A minibinder for the probable Fe(2+)-trafficking protein of Stenotrophomonas maltophilia

The surface our binder covers on this probable Fe(2+)-trafficking protein is a helical face flanked by two loops, one rich in aromatics and prolines, the other presenting an arginine. Every structure and outcome we discuss is computed rather than measured.

Here is the target: MSRTVFCQYEQRDAEGLDFVPYPGELGQRIFNNIGKQAWAAWLAHQTMLINENRLSPRTPEHRAFLEGELVKFLFEKDAEKPAGFTPEA

And here is our starting binder, 74 residues long: SKKKKIKIYAKRFFKYVDKIKKSKDIKKIDEYYEEAIDNVFGAFELASEKEKIKYLSRYYRLNSLYYLKIVKNQ

Computed backbone of the complex, before any changes:
């Protein structure tokens, strides 16, 4: 049986992840507070960010940028997500 | 072809995942982790847009394995 979390992104109970995707406190925060569907939405968003900003995820600096975007996407849900804004690479 | 190159990257990725699982040497685990990253994002870069999410999912599962290995070896 799958585990259930109260998903902070969806604001409802949802099926949780079966793994911890990040080390430390961020990983536990995601594991305990983000459902599988919200995680899939992040993966789609991350793909868009990589393509639009021409990021190279092999590069640690670009992975750090994507981690910042992860926190914004999953936990800072509001009107602050500017359409068309391109971060400095 | 792109599909052949993606299969090569995927094969190499899983080879290094297996090496991480079997190793107890932190320096070797770090080396295998970097190789696995290189190969999963090699596949990601060549994959179709619909397939890219699959390779991102593999990357995060690799991270889970890696962090469990380095925490347990401390």
């Amino acid at each position: 049986m799958s585990r259930t979390v109260f998903c902070q992104y969806e604001q409802r109970d949802a099926e949780g992840l079966d793994f911890v995707p990040y080390p430390g406190e961020l990983g536990q925060r995601i594991f305990n507070n983000i459902g599988k569907q919200a995680w899939a939405a992040w993966l789609a968003h991350q793909t868009m960010l990589i393509n639009e900003n021409r990021l190279s995820p092999r590069t640690p600096e670009h992975r750090a940028f994507l981690e910042g975007e992860l926190v914004k996407f999953l936990f800072e849900k509001d009107a602050e997500k500017p359409a068309g804004f391109t971060p400095e690479a | 072809s792109k599909k052949k190159k993606i299969k090569i990257y995927a094969k190499r990725f899983f080879k290094y995942v297996d090496k991480i699982k079997k190793s107890k040497d932190i320096k070797k685990i770090d080396e295998y982790y970097e190789e696995a990253i290189d190969n999963v994002f090699g596949a990601f870069e060549l994959a179709s847009e619909k397939e890219k999410i699959k390779y991102l999912s593999r990357y995060y599962r690799l991270n889970s394995l890696y962090y469990l290995k380095i925490v347990k070896n401390q």

The binder's third helix lies across target L43, Q46 and T47 and reaches the loop from D18 to P23. Its second helix meets target I50, P57 and R58. Each round alters the best design so far, which we call the reference.

We begin with S57L, in the third helix, where serine only grazes target L43. Here is the prediction: binding is slightly down, so we keep the reference. Leucine rests against L43, but contacts with target T47, N51 and R58 are lost elsewhere, which may outweigh the added packing.

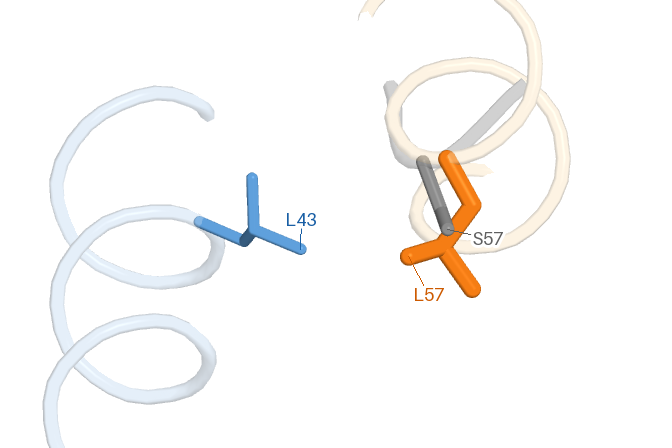
S57L beside target L43, with the old side chain gray, the new one orange and target residues blue. In every panel, a dashed line is a polar contact in that particular model; some don't hold up in repeat predictions, and the text doesn't count them.

Round two is L56H, replacing a leucine that leans on target L43 and Q46. Judged against the reference, the predicted hold is neither firmer nor looser, and leucine stays. Histidine keeps that packing and hydrogen-bonds to target Q46 and T47, perhaps just repaying the cost of burying a polar ring.

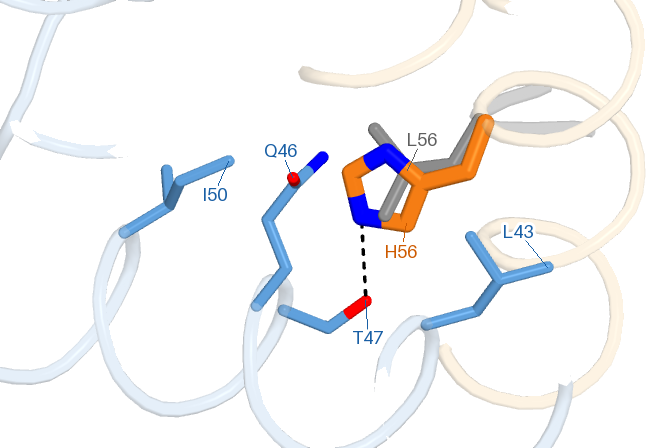
L56H with target L43, Q46, T47 and I50.

Round three is K19L/K69Q, at lysines in the first and third helices with no lasting target contact. The modeled complex suggests that the pair tightens binding, and it becomes the reference. Neither new residue engages the target, so the contacts do not explain the gain, and we cannot credit either change alone.

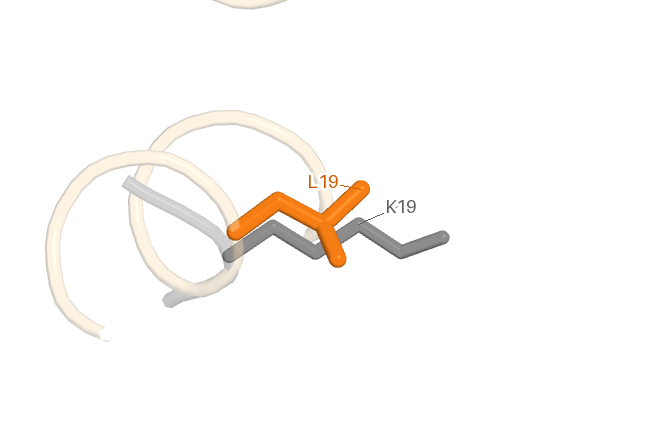
K19L, with no target residue near enough to draw.

Next comes Y60D/S64M. Binder Y60 nestles among target F19, P21, Y22, W39, L43 and Q46, while S64 touches F19 and hydrogen-bonds to the target's V20 backbone. The computed call is that binding is far down, and we discard the pair. No reliable pose emerges. Aspartate probably suits this largely hydrophobic pocket poorly, though methionine, which lacks serine's hydroxyl, may also contribute.

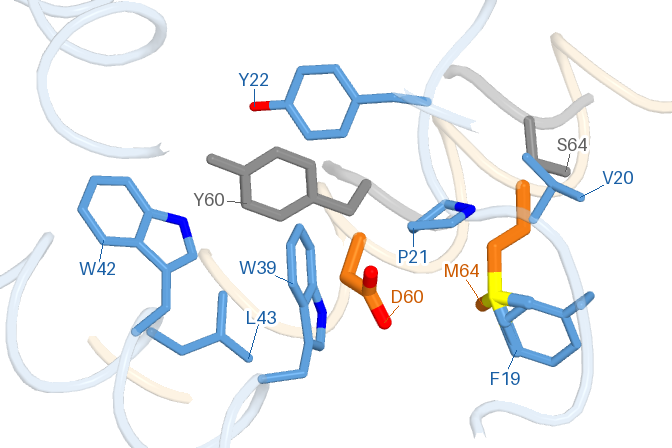
Y60D/S64M with target F19 through Y22, W39, W42 and L43.

Round five is K52L/S57K/Y66A, all in the third helix. K52 lies against target T47, S57 skims L43, and Y66 has no stable partner. Compared with the reference, the predicted hold is looser, so none is kept. The binder adopts a different pose, with L52 just reaching target R58 and the other two making no steady contact. We cannot say which change moves it.

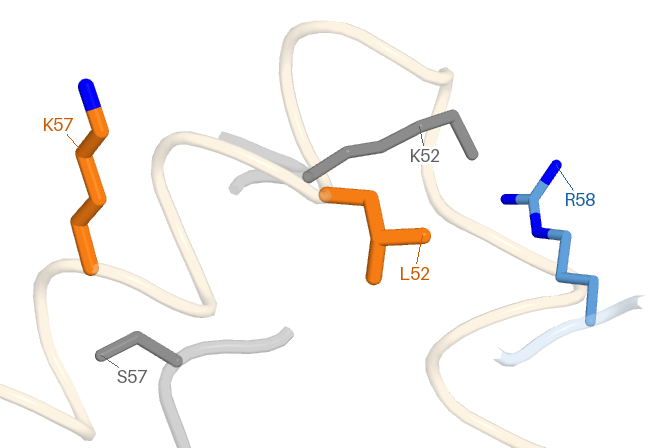
K52L/S57K near target R58, with the old binder laid onto the new pose.

Round six, K24T, alters a binder loop residue that does not engage the target. The model suggests essentially unchanged binding, and the reference stands. Threonine finds no partner either, which probably explains the indifference.

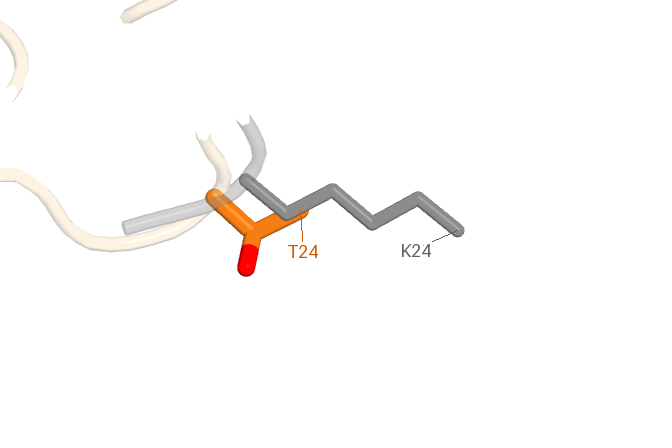
K24T, with no target residue within drawing range.

Now we take S57K alone, again at the serine grazing target L43. Here the predicted call is flat, so serine remains. Lysine lays its chain against L43, but other contacts drop out, including binder Y9's hydrogen bond to target R58. The gains and losses may cancel.

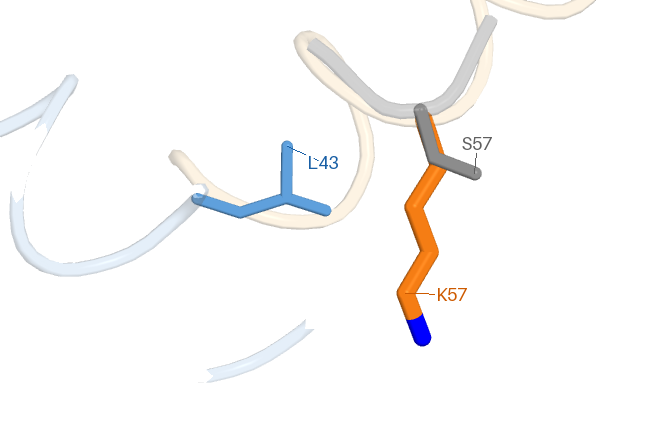
S57K beside target L43.

Round eight is G42A/S57E. G42, in the second helix, lightly touches target R58, as S57 does L43. Set against the reference, the modeled grip is looser, and we leave both behind. Alanine makes no steady contact, while glutamate sits against target F19 and L43, and the contacts around R58 rearrange. A carboxylate beside hydrophobic residues may be costly, but its effect is not isolated.

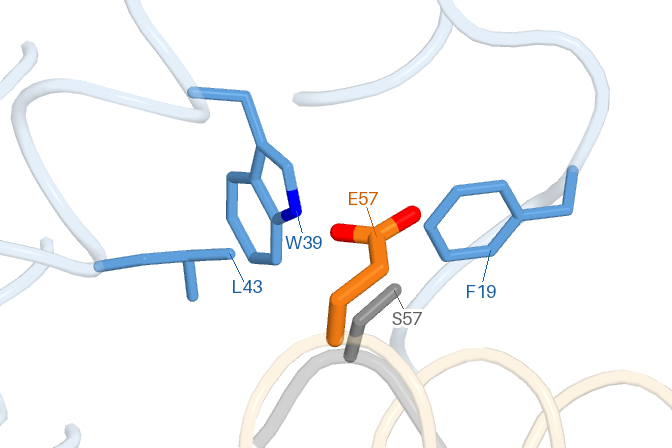
S57E with target F19, W39 and L43.

Round nine is D38Q/S64Y. D38, in the second helix, holds target R58 through a salt bridge and a backbone hydrogen bond, and S64 meets target F19 and V20. The modeled complex suggests about the same binding, so the reference holds. Glutamine packs against R58 and bonds to its backbone, while tyrosine rests on V20. These new contacts may compensate for the old ones.

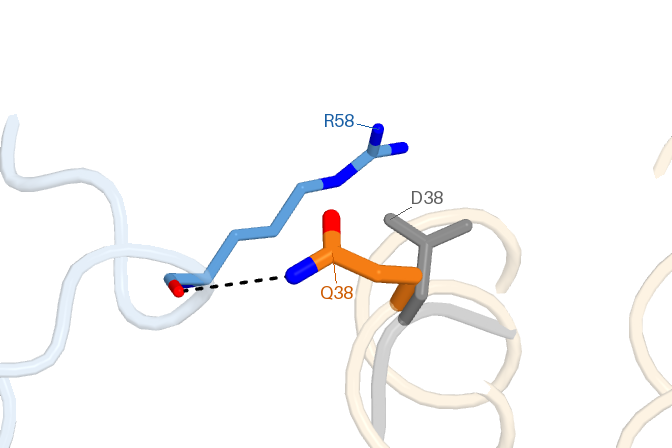
D38Q beside target R58.

Round ten, D38E/L68K, changes that same partner of target R58 and a third-helix leucine with no lasting contact. The prediction is that binding is down, and neither is retained. Glutamate keeps the salt bridge, but the backbone hydrogen bond goes, as does binder Y9's bond to R58. The longer side chain may fit less well, or L68K may disturb the binder itself.

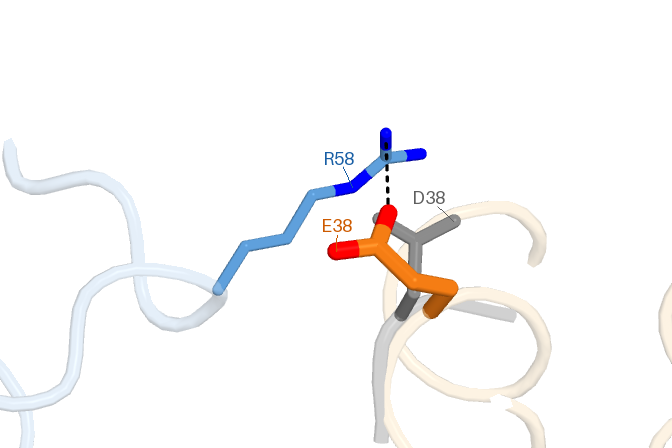
D38E beside target R58.

With R61L, we replace a third-helix arginine that forms a salt bridge to target D18 and lies against F19. Judged against the reference, the expected hold is looser, so arginine stays. Leucine still touches F19 but cannot pair with D18, and that missing charge pair is the likely cost.

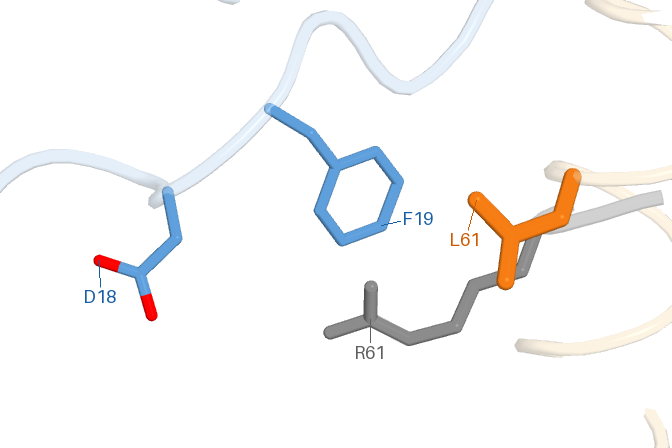
R61L with target D18 and F19.

Round twelve is K52Y, at the lysine resting on target T47. The model suggests that this tightens binding, giving us a new reference. Tyrosine also rests on T47, and binder F41 gains contact with target R63, although some other contacts are lost. An uncharged ring may cover the threonine better than a flexible lysine does.

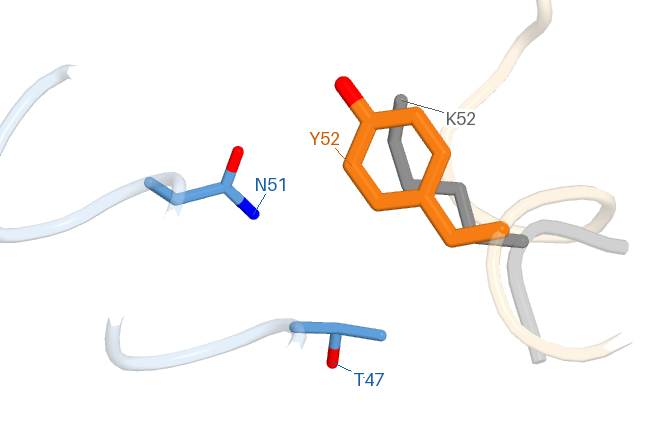
K52Y with target T47 and N51.

Round thirteen is F41V, in the second helix, where phenylalanine lies across target P57, R58 and R63. The computed call is that binding is sharply down, and we keep phenylalanine. The variant cannot be placed with confidence. Valine is probably too short to span this patch, and its branched side chain is less comfortable in a helix.

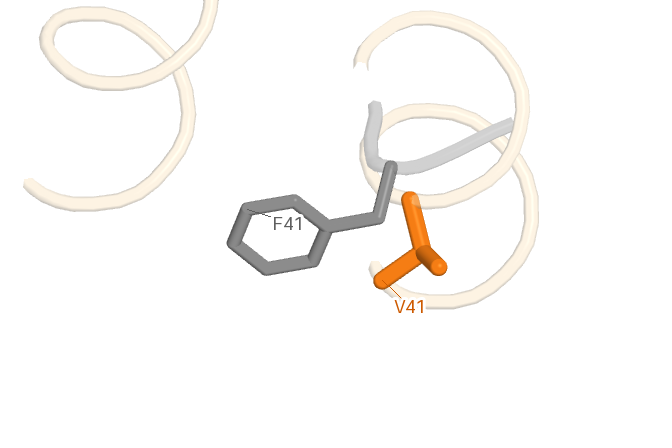
F41V, with the old binder laid onto the new pose and no target residue close enough to draw.

Round fourteen is S23A/Y52L/S57K. Binder S23 is a loop residue without a target partner, Y52 covers target T47, and S57 brushes L43. Relative to the reference, the predicted hold is firmer, and all three carry forward. Leucine packs against T47, lysine against L43, and binder D38 regains its backbone bond to target R58. Better seating along the target helix may be responsible. Yet L52 and K57 also appear in round five, with the opposite outcome, so the surrounding sequence seems to matter.

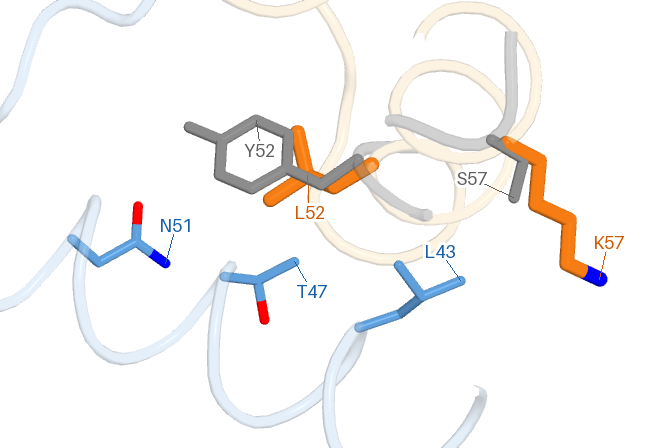
Y52L/S57K with target L43, T47 and N51.

Next is Y60V/S64L. Binder Y60 fills its pocket and hydrogen-bonds to target W42 and Q46, while S64 bonds to the V20 backbone. The modeling suggests that the pair greatly loosens binding, and it is dropped. There is no dependable pose. Since round nine tolerates a bulky replacement for S64, losing the tyrosine is the likelier cause, though it is not tested alone.

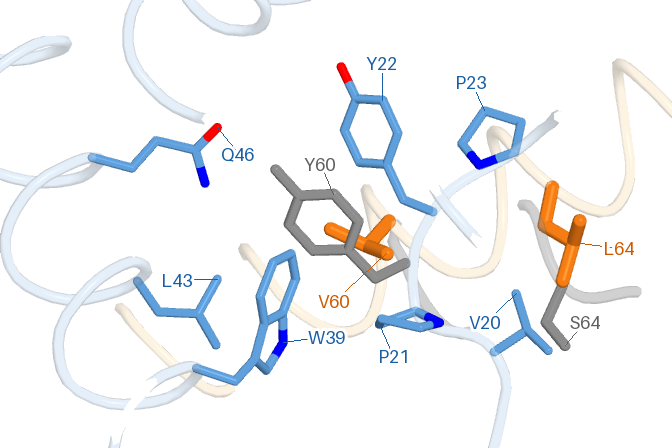
Y60V/S64L with target V20 through P23, W39, L43 and Q46.

Round sixteen is F41I/R61K/N63V. F41 covers target P57 and R58, R61 meets target D18 and F19, and N63, in the third helix, bonds to the target's P21 backbone. The predicted call is that binding is far down, so the reference stays. Isoleucine still touches P57 and R58, but lysine keeps only F19, and valine merely grazes P21 and P23. Losing both polar links to that loop plausibly contributes, as may losing the ring.

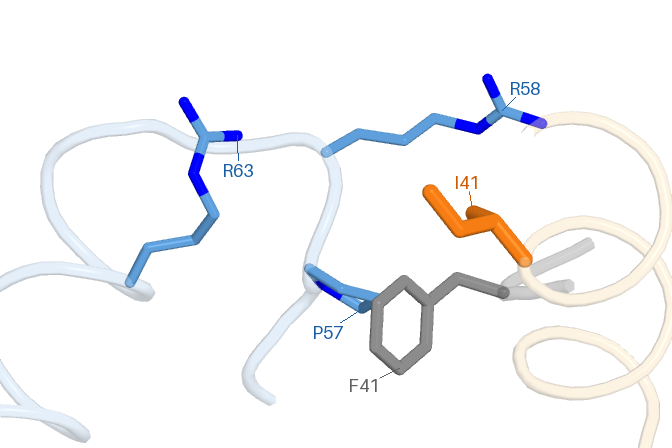
F41I with target P57, R58 and R63.

Round seventeen is E49N/Y66A, at third-helix positions with no steady contact in the reference. The modeled hold is neither firmer nor looser, and we adopt neither. Asparagine only brushes target N51 and alanine finds no partner, suggesting that these positions contribute little here.

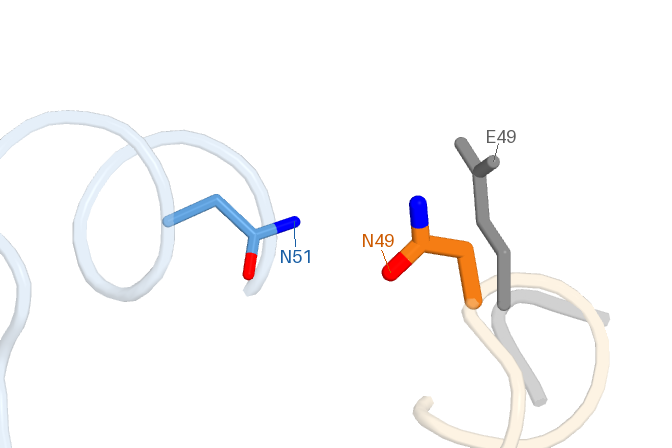
E49N beside target N51.

Our best design, then, comes from round fourteen. It carries K19L/S23A/K52L/S57K/K69Q and is predicted to bind far better than the start, with a confidently modeled interface.

Here is its sequence: SKKKKIKIYAKRFFKYVDLIKKAKDIKKIDEYYEEAIDNVFGAFELASEKELIKYLKRYYRLNSLYYLQIVKNQ

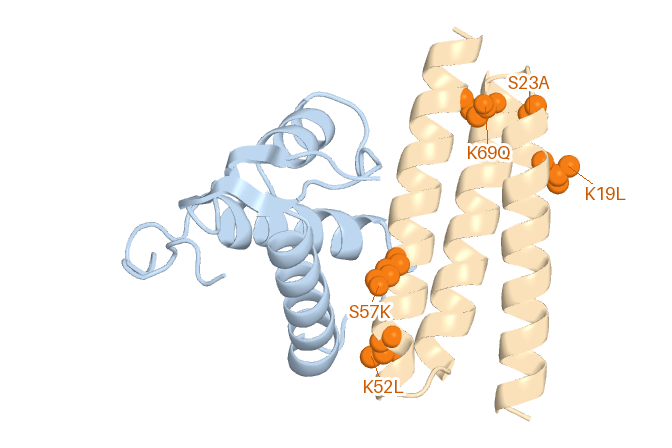
The final complex, with the target pale blue, the binder pale orange and side chains that differ from the start as orange spheres.

So what does this target want? The predictions favor two aromatic anchors on the binder: Y60 in the pocket lined by target F19, Y22, W39 and L43, and F41 across target P57 and R58. They favor arginine at binder position 61 to pair with target D18, and aspartate at 38 to hold R58, though glutamine is tolerated there alongside S64Y. Small polar residues at binder positions 63 and 64 bond to the target's loop backbone. Over target T47, they favor tyrosine at binder position 52, or leucine when accompanied by A23 and K57.

The predictions argue against shrinking either anchor or giving up the D18 salt bridge and, less certainly, against glutamate at binder positions 38 or 57. They also favor K19L/K69Q away from the interface, so we should judge the whole binder and avoid assuming that an added contact means a firmer hold.